The target is corrinoid adenosyltransferase, or a domain of it: MSSSSYRKKVYTKFGDKGETSLLYGGRVSKNSPNTEAYGITDEAVSAMGLARSLSDNAKVKDILRNLQRELFTIAAELATDPEKYDLFKEHFSPVTQEMVDNLENTIDTLEEEFEMPKVFVLPGGSPASSAIDMSRTIIRTAERRVVAVAEADLLTNELILTYLNRLGDLLFVLARYQDKEIPIERATGDIT

The starting design is a 63-residue minibinder: GNEDKIKEAVKKAKILVLILADEDTDDEEIERVEEQIEEVGENDDDYEDVFELMMMLVLDFIQ

Structure prediction before any mutation:
Amino acid sequence: MSSSSYRKKVYTKFGDKGETSLLYGGRVSKNSPNTEAYGITDEAVSAMGLARSLSDNAKVKDILRNLQRELFTIAAELATDPEKYDLFKEHFSPVTQEMVDNLENTIDTLEEEFEMPKVFVLPGGSPASSAIDMSRTIIRTAERRVVAVAEADLLTNELILTYLNRLGDLLFVLARYQDKEIPIERATGDIT
Amino acid sequence: GNEDKIKEAVKKAKILVLILADEDTDDEEIERVEEQIEEVGENDDDYEDVFELMMMLVLDFIQ
């Protein structure tokens, strides 16, 4: 079997129908808050992929890969029209409280394995932790975009917000965990 | 084991394509993405890599 179809065409033409409208008879881009929210979530997956490829720590890599998989499904959840949401739930898991609890448990487990810095930390300690911190800032942006979805009354599952908020906390801890053997550069420039 | 997980992922990815397609999506475009999903499942034996590639195809489909 040839792999040529996938490798020749990583793109689809479906996005070509996207459009900007002009007043008086133009078309209007729909679901703008939803499109922005799942697009930023996709960016976070990519940043986590970079972090995973740079990290030499098996636990960090496993955590990031699992987060990437959950974020793919969350992006699909955000992209699903409310009219099709029941069909989505028949085949995929929406964000659940258990998923949020697992983020918290992961944070707690990581914090048992090293001592969290007591000072503001300047990102940049290692390539892997820098990518993890980049992922964190992208997730904070995604969270703000999901707030916009909720404010437009288009958010079907508010646990997505709780998940993204907690995920930001996990990524902060994970970046510090990645660097637990490296001297910490404070926000004031001191090395500890 | 891994072959069974990949077959299930292929089925779910194709269902997701149909969930995310809108009224304006051409049937030919849906068939093309589904064919790409099947080819990923046939050409890779690492479930984690297959899952990632399939989800990227689906999310790019909704651009």
């Amino acid at each position: 079997m040839s792999s040529s179809s996938y490798r020749k065409k990583v793109y689809t033409k479906f996005g070509d129908k996207g459009e900007t409208s002009l007043l008086y008879g133009g078309r209007v881009s729909k679901n703008s808050p939803n499109t922005e929210a799942y697009g930023i979530t996709d960016e976070a997956v990519s940043a986590m992929g970079l972090a995973r490829s740079l990290s030499d720590n098996a636990k960090v890599k496993d955590i990031l890969r699992n987060l990437q998989r959950e974020l793919f499904t969350i992006a699909a959840e955000l992209a699903t029209d409310p009219e099709k949401y029941d069909l989505f739930k028949e085949h995929f898991s929406p964000v659940t409280q258990e998923m949020v609890d697992n983020l918290e448990n992961t944070i707690d487990t990581l914090e048992e394995e090293f001592e969290m810095p007591k000072v503001f930390v300047l990102p940049g300690g290692s390539p892997a932790s820098s990518a993890i911190d980049m992922s964190r800032t992208i997730i904070r942006t995604a969270e703000r975009r999901v707030v916009a979805v909720a404010e437009a009354d288009l958010l079907t599952n508010e646990l997505i917000l709780t998940y993204l908020n907690r995920l930001g906390d996990l990524l902060f801890v994970l970046a510090r965990y990645q660097d637990k053997e490296i001297p910490i550069e404070r926000a004031t420039g001191d090395i500890t | 084991g891994n072959e069974d997980k990949i077959k299930e992922a292929v089925k779910k990815a194709k269902i997701l394509v149909l969930i995310l397609a809108d009224e304006d999506t051409d049937d030919e475009e849906i068939e093309r993405v589904e064919e790409q999903i099947e080819e990923v499942g046939e050409n890779d034996d690492d479930y984690e890599d297959v899952f990632e590639l399939m989800m990227m195809l689906v999310l790019d489909f909704i651009q």

The site is mostly helical. Binder helix 1 lies against the target's Ala76, Ala79, Thr80 and the stretch from Lys84 to Phe92. Binder helix 3 runs past the target's Arg65, Arg69, Phe72, Ala75, Asp42 and Tyr38.

All structures and outcomes here are computed predictions, with no binding measured. Each step edits the template, the best binder so far, and is compared with it.

## Step 1: positions 48 and 57

What happens when Glu48 goes to Tyr and Leu57 to Glu, both in helix 3? The variant ranks lower, and the template stays. Glu48 forms a salt bridge with the target's Arg69 and a backbone hydrogen bond to its Arg65, while Leu57 has no steady partner. The variant cannot be placed reliably, so its contacts offer no explanation.

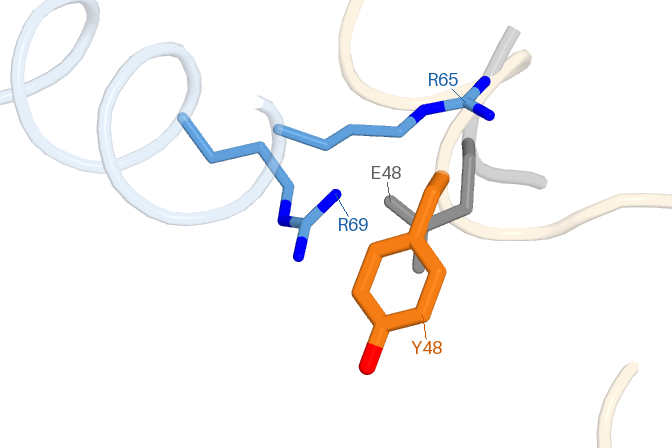
Glu48 to Tyr beside Arg65 and Arg69, with the old side chain gray, the new one orange and target residues blue. In every panel, a dashed line is a polar contact in that particular model; the description keeps to bonds found in a majority of the models.

## Step 2: positions 16, 39, 59 and 62

How do Leu16 to Val, Glu39 to Ala, Leu59 to Ile and Ile62 to Val fare together? They rank far lower and are dropped. Leu16 rests on the target's Ala76, Phe88 and Phe92, Leu59 on its Phe72 and Ala75, and Ile62 on its Tyr38. Glu39, in helix 2, makes no lasting contact. No dependable pose emerges, perhaps because shorter or differently branched side chains fit these surfaces poorly.

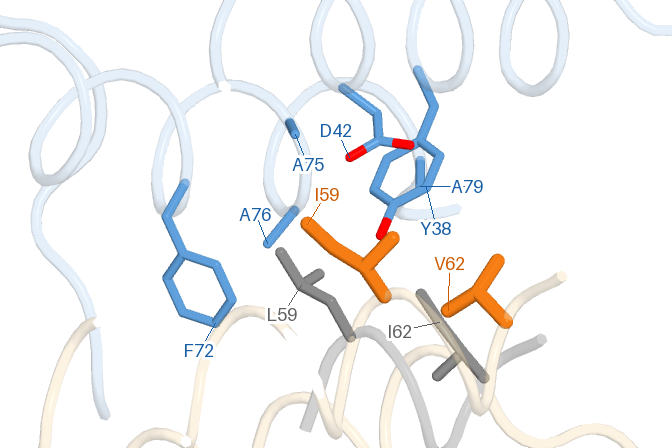
Leu59 to Ile and Ile62 to Val near the target's Tyr38, Phe72 and Ala75.

## Step 3: positions 16 and 51

What about Leu16 to Glu in helix 1 with Phe51 to Lys in helix 3? Predicted binding is far worse, so neither is kept. The pose becomes uncertain, but the template suggests possible causes: Glu would bring charge to the target's nonpolar Phe88 and Phe92, and Lys would replace a ring lying against its Arg69 with a like charge.

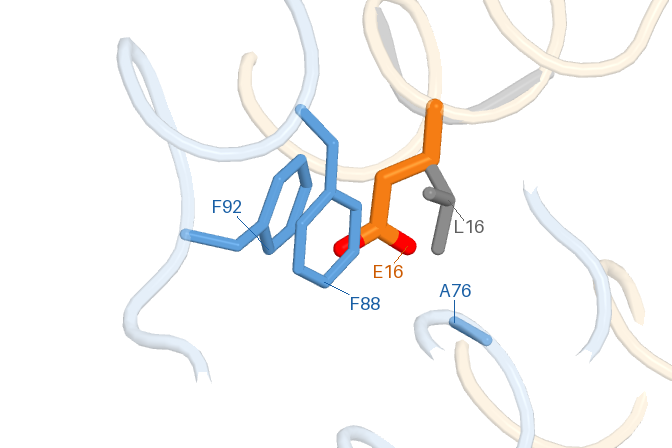
Leu16 to Glu, overlaid on the template's pose, with the target's Ala76, Phe88 and Phe92.

## Step 4: positions 19 and 39

Where do Ile19 to Asn and Glu39 to Ala leave the design? It ranks far below the template, which stands. Ile19, in helix 1, touches the target's Leu87 and Phe92 and makes a backbone hydrogen bond to its Lys84. Polar Asn may suit that greasy patch badly, though no trustworthy pose results and the helix 2 edit could contribute.

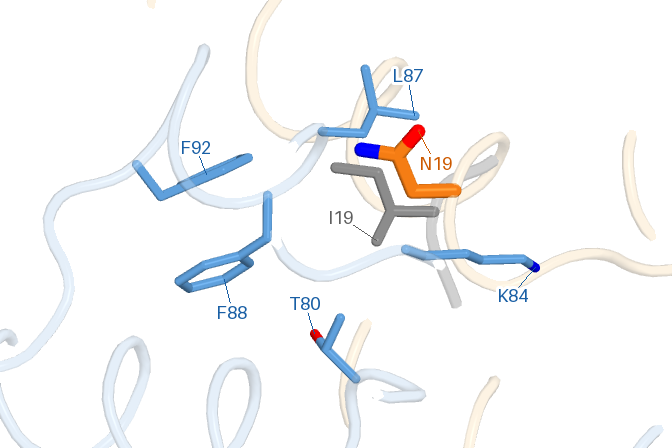
Ile19 to Asn, overlaid on the template's pose, near the target's Lys84, Leu87 and Phe92.

## Step 5: positions 20 and 49

What follows from Leu20 to Gln in helix 1 and Asp49 to Lys in helix 3? The pair is predicted to bind far worse and is discarded. Leu20 covers the target's Ala79 and Thr80, and Asp49 pairs with its Arg65. The variant finds no settled position, plausibly because Gln is more polar and Lys turns attraction into repulsion.

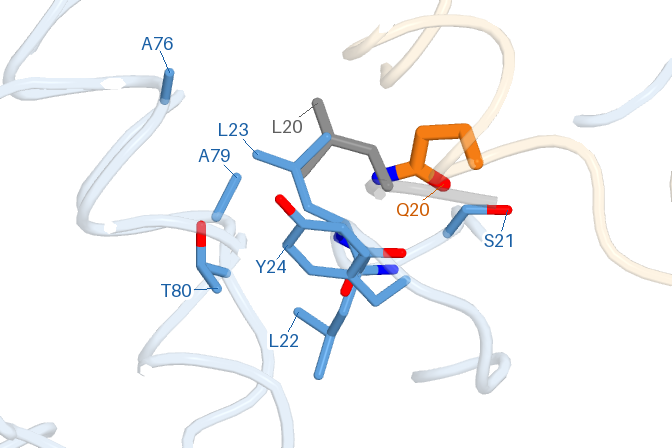
Leu20 to Gln near the target's Ala79 and Thr80.

## Step 6: positions 54 and 56

How does helix 3 take Met54 to Ala and Met56 to Arg? This design ranks higher and becomes the template. Position 56 trades contact with the target's Phe72 for a salt bridge to its Asp42, an acid that lies near the binder's own Asp60 in the starting design. That pairing is a likely benefit. However, the pose also shifts, and Ala54 may matter even though neither it nor Met54 steadily touches the target.

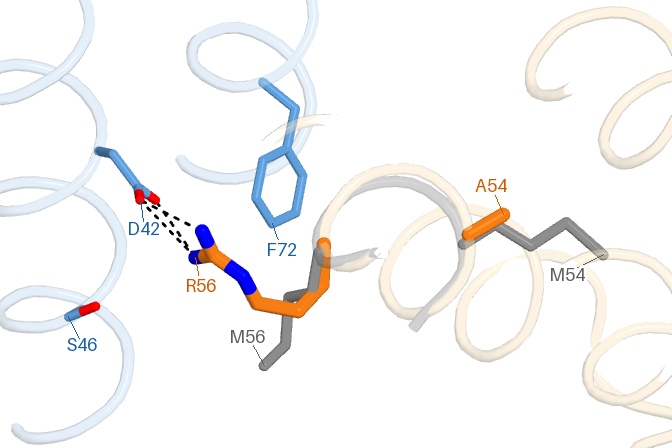
Met56 to Arg and Met54 to Ala, with the target's Asp42, Ser46 and Phe72.

## Step 7: positions 12, 15, 52 and 63

What do Lys12 to Tyr, Ile15 to Thr, Glu52 to Leu and Gln63 to Arg do? They rank far lower, leaving the template unchanged. In helix 1, Lys12 and Ile15 engage the target's His91, with Lys12 also on its Phe92. Glu52 bridges to the target's Arg65 and Arg69, and the terminal Gln63 hydrogen-bonds to its Lys30 and Asp42. Leu cannot make those salt bridges, but without a credible pose no single edit can be blamed.

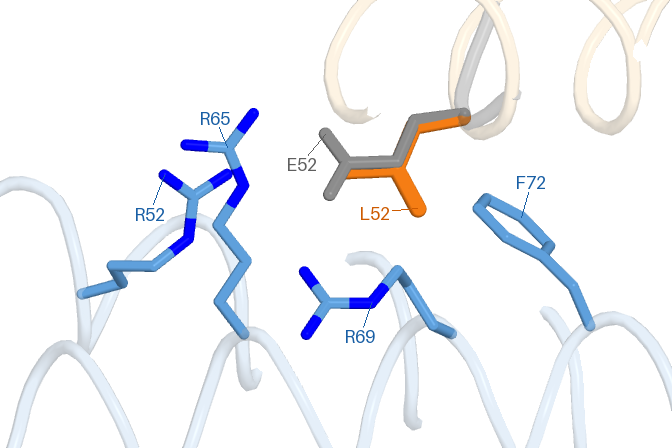
Glu52 to Leu, overlaid on the template's pose, with the target's Arg52, Arg65, Arg69 and Phe72.

## Step 8: positions 48 and 49

What comes of Glu48 to Leu and Asp49 to Glu in helix 3? Predicted binding is better, and both edits enter the template. Position 48 gives up salt bridges to the target's Arg65 and Arg69 and instead leans against Arg69. Glu49 keeps the bridge to Arg65, while the binder's Glu52 loses touch with the target's Phe72. Leu may suit arginine's hydrocarbon stem while neighboring acids satisfy its charge, or the longer Glu49 may reach better.

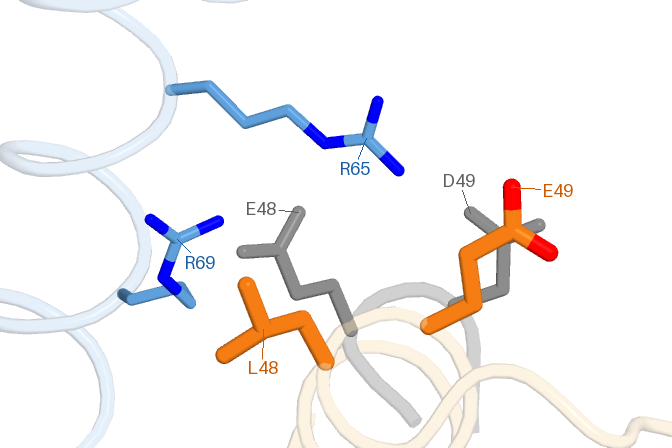
Glu48 to Leu and Asp49 to Glu beside the target's Arg65 and Arg69.

## Step 9: positions 19 and 48

What if Ile19 goes to Leu and Leu48 to Glu? The result ranks far lower and is set aside. Leu19 retains contact with the target's Lys84 and Leu87 and adds its Phe88. Glu48 regains a salt bridge to the target's Arg69, and Glu52 again meets its Phe72. However, Glu49 loses the target's Arg65, and Met55 its Phe92. These losses may outweigh the gains, though either edit could be responsible.

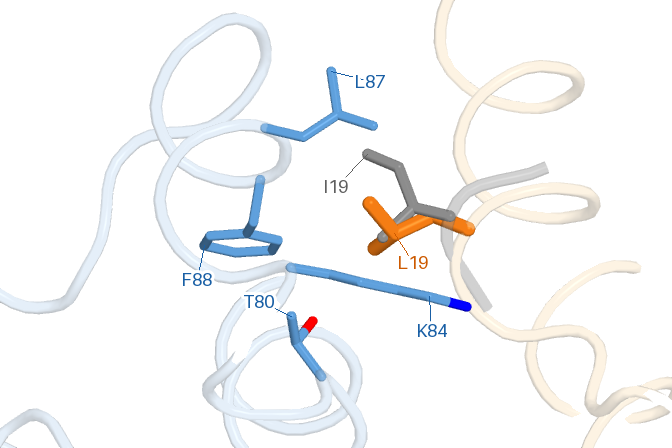
Ile19 to Leu with the target's Thr80, Lys84, Leu87 and Phe88.

## Step 10: positions 16, 51, 52 and 55

How do Leu16 to Met, Phe51 to Glu, Glu52 to Asp and Met55 to His compare? They are predicted to bind far worse, so the template holds. Met16 keeps Leu's partners. Glu51 bridges to the target's Arg65 and Arg69, the shorter Asp52 reaches only Arg65, and His55 keeps the target's Phe72 but loses its Phe92.

The pose shifts: Ile19 gains the target's Phe92 but stops packing against its Lys84, while Leu20 leaves its Thr80 and Leu59 its Ala75. New salt bridges apparently do not make up for looser packing.

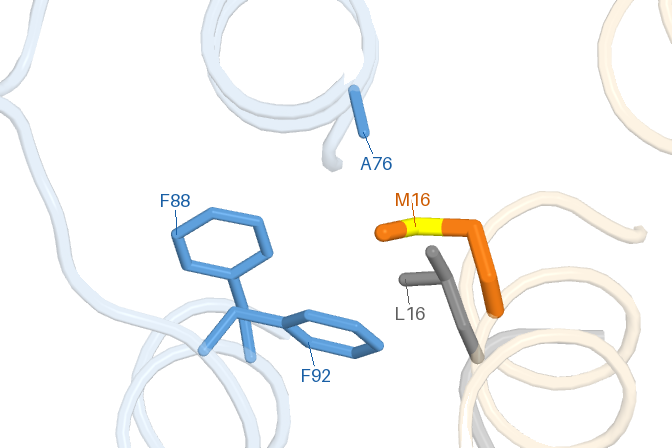
Leu16 to Met against the target's Ala76, Phe88 and Phe92.

## Step 11: positions 15, 16, 19 and 63

What is the effect of Ile15 to Lys, Leu16 to Met, Ile19 to Val and Gln63 to Lys? The variant ranks far lower, and none is kept. The helix 1 edits reshape the face that meets the target from Lys84 to Phe92, and Lys63 could put a like charge near the target's Lys30. With no reliable pose, these remain possible causes.

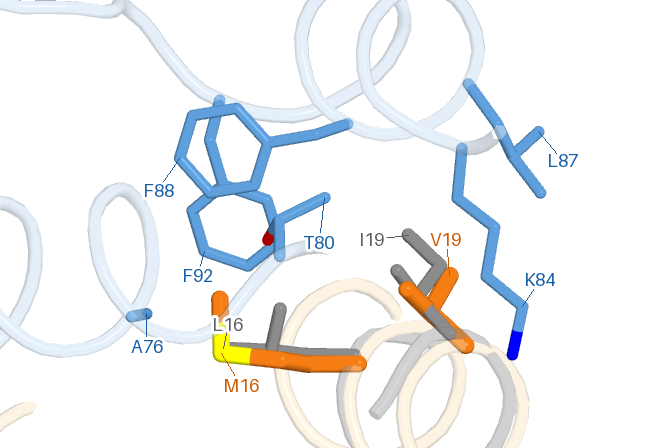
Ile19 to Val and Leu16 to Met, overlaid on the template's pose, near the target's Leu87, Phe88 and Phe92.

## Step 12: positions 19 and 59

How does Ile19 to Val fare with Leu59 to Tyr? Far worse binding is predicted, and the template remains. The binder's placement is uncertain. Val may reach the target's Leu87 less well, and Tyr may not fit where Leu meets its Phe72 and Ala75.

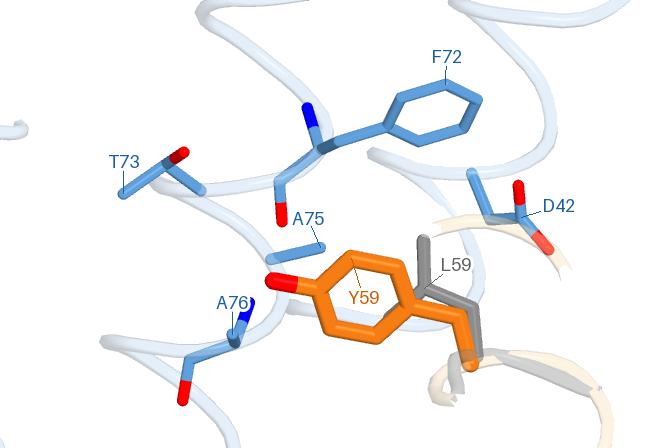
Leu59 to Tyr, overlaid on the template's pose, near the target's Phe72 and Ala75.

## Step 13: positions 16 and 59

What about Leu16 to Trp and Leu59 to Lys? These rank far lower and are not carried forward. No convincing pose forms. Trp could crowd the space between the target's Ala76, Phe88 and Phe92, while Lys would bring charge to its nonpolar Phe72 and Ala75.

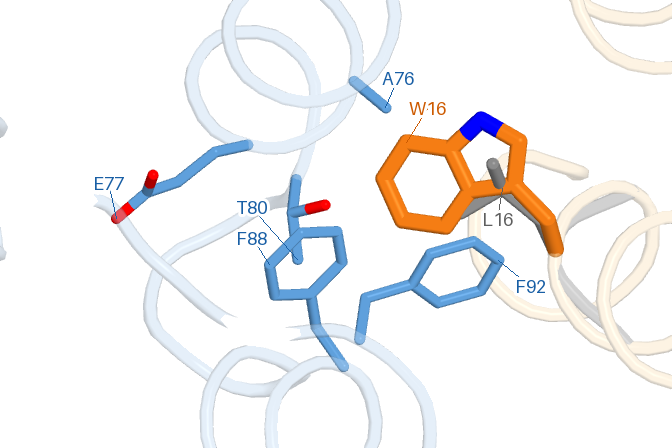
Leu16 to Trp, overlaid on the template's pose, near the target's Ala76, Phe88 and Phe92.

## Step 14: positions 20 and 49

What do Leu20 to Ala and Glu49 to Ile bring? The design is predicted to bind far worse and is dropped. Its pose is unresolved, but Ala would cover less of the target's Ala79 and Thr80, and Ile cannot form a salt bridge with its Arg65. As in step 5, the two positions change together, so their effects cannot be separated.

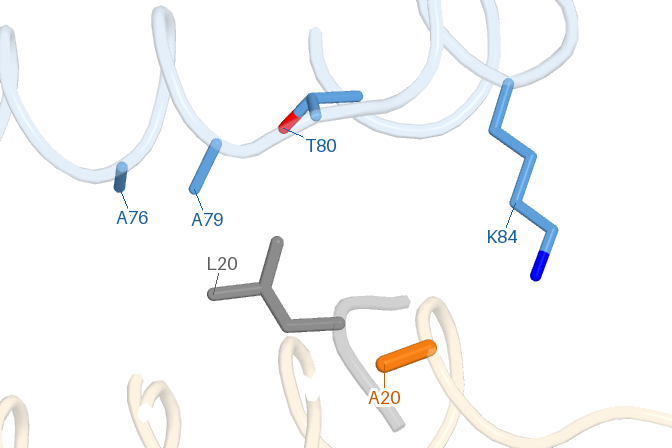
Leu20 to Ala near the target's Ala79 and Thr80.

## Step 15: positions 1, 9, 29 and 40

What happens with Gly1 to Ser at the N-terminus, Ala9 to Thr in helix 1, and Glu29 to Arg and Val40 to Ala in helix 2? The combination ranks higher and becomes the template. None of these positions steadily touches the target, before or after. Elsewhere, Lys12 gains packing against the target's His91 and Met55 loses its Phe92. The contacts do not explain the improvement.

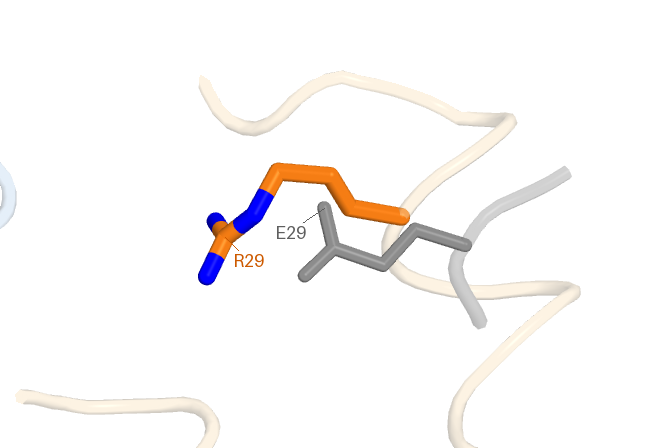
Glu29 to Arg, with no target residue close enough to draw.

## The resulting design

The best design carries the edits from steps 6, 8 and 15. It ranks far higher than the start, and its interface is predicted with confidence.

Its sequence is: SNEDKIKETVKKAKILVLILADEDTDDERIERVEEQIEEAGENDDDYLEVFELAMRLVLDFIQ

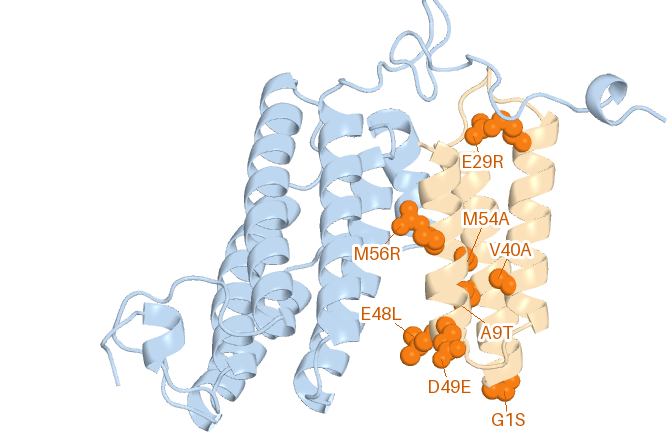
The whole final complex, with the target pale blue, the binder pale orange and side chains that differ from the start as orange spheres.

## What the target wants

What do the predictions favor? On binder helix 1, they favor aliphatic side chains: Ile15 on the target's His91, Leu16 among its Ala76, Phe88 and Phe92, Ile19 on its Lys84 and Leu87, and Leu20 over its Ala79 and Thr80. Lys12 adds packing, and positions 19 and 21 make backbone hydrogen bonds to the target's Lys84.

On helix 3, they favor a mix of charge and packing. Glu49 and Glu52 meet the charges of the target's arginines, while Leu48 and Phe51 lie against its Arg69. Arg56 pairs with the target's Asp42, Met55 and Leu59 cover its Phe72, and Ile62 rests on its Tyr38.

Because every edit comes with others, these are inferences from combinations. The predictions argue against losing the acid at binder position 49 or 52, and against trading nonpolar contacts for extra acids near the arginines. They also disfavor changing the size, shape or polarity of Leu16, Ile19, Leu20 and Leu59, since every variant that does so ranks far lower.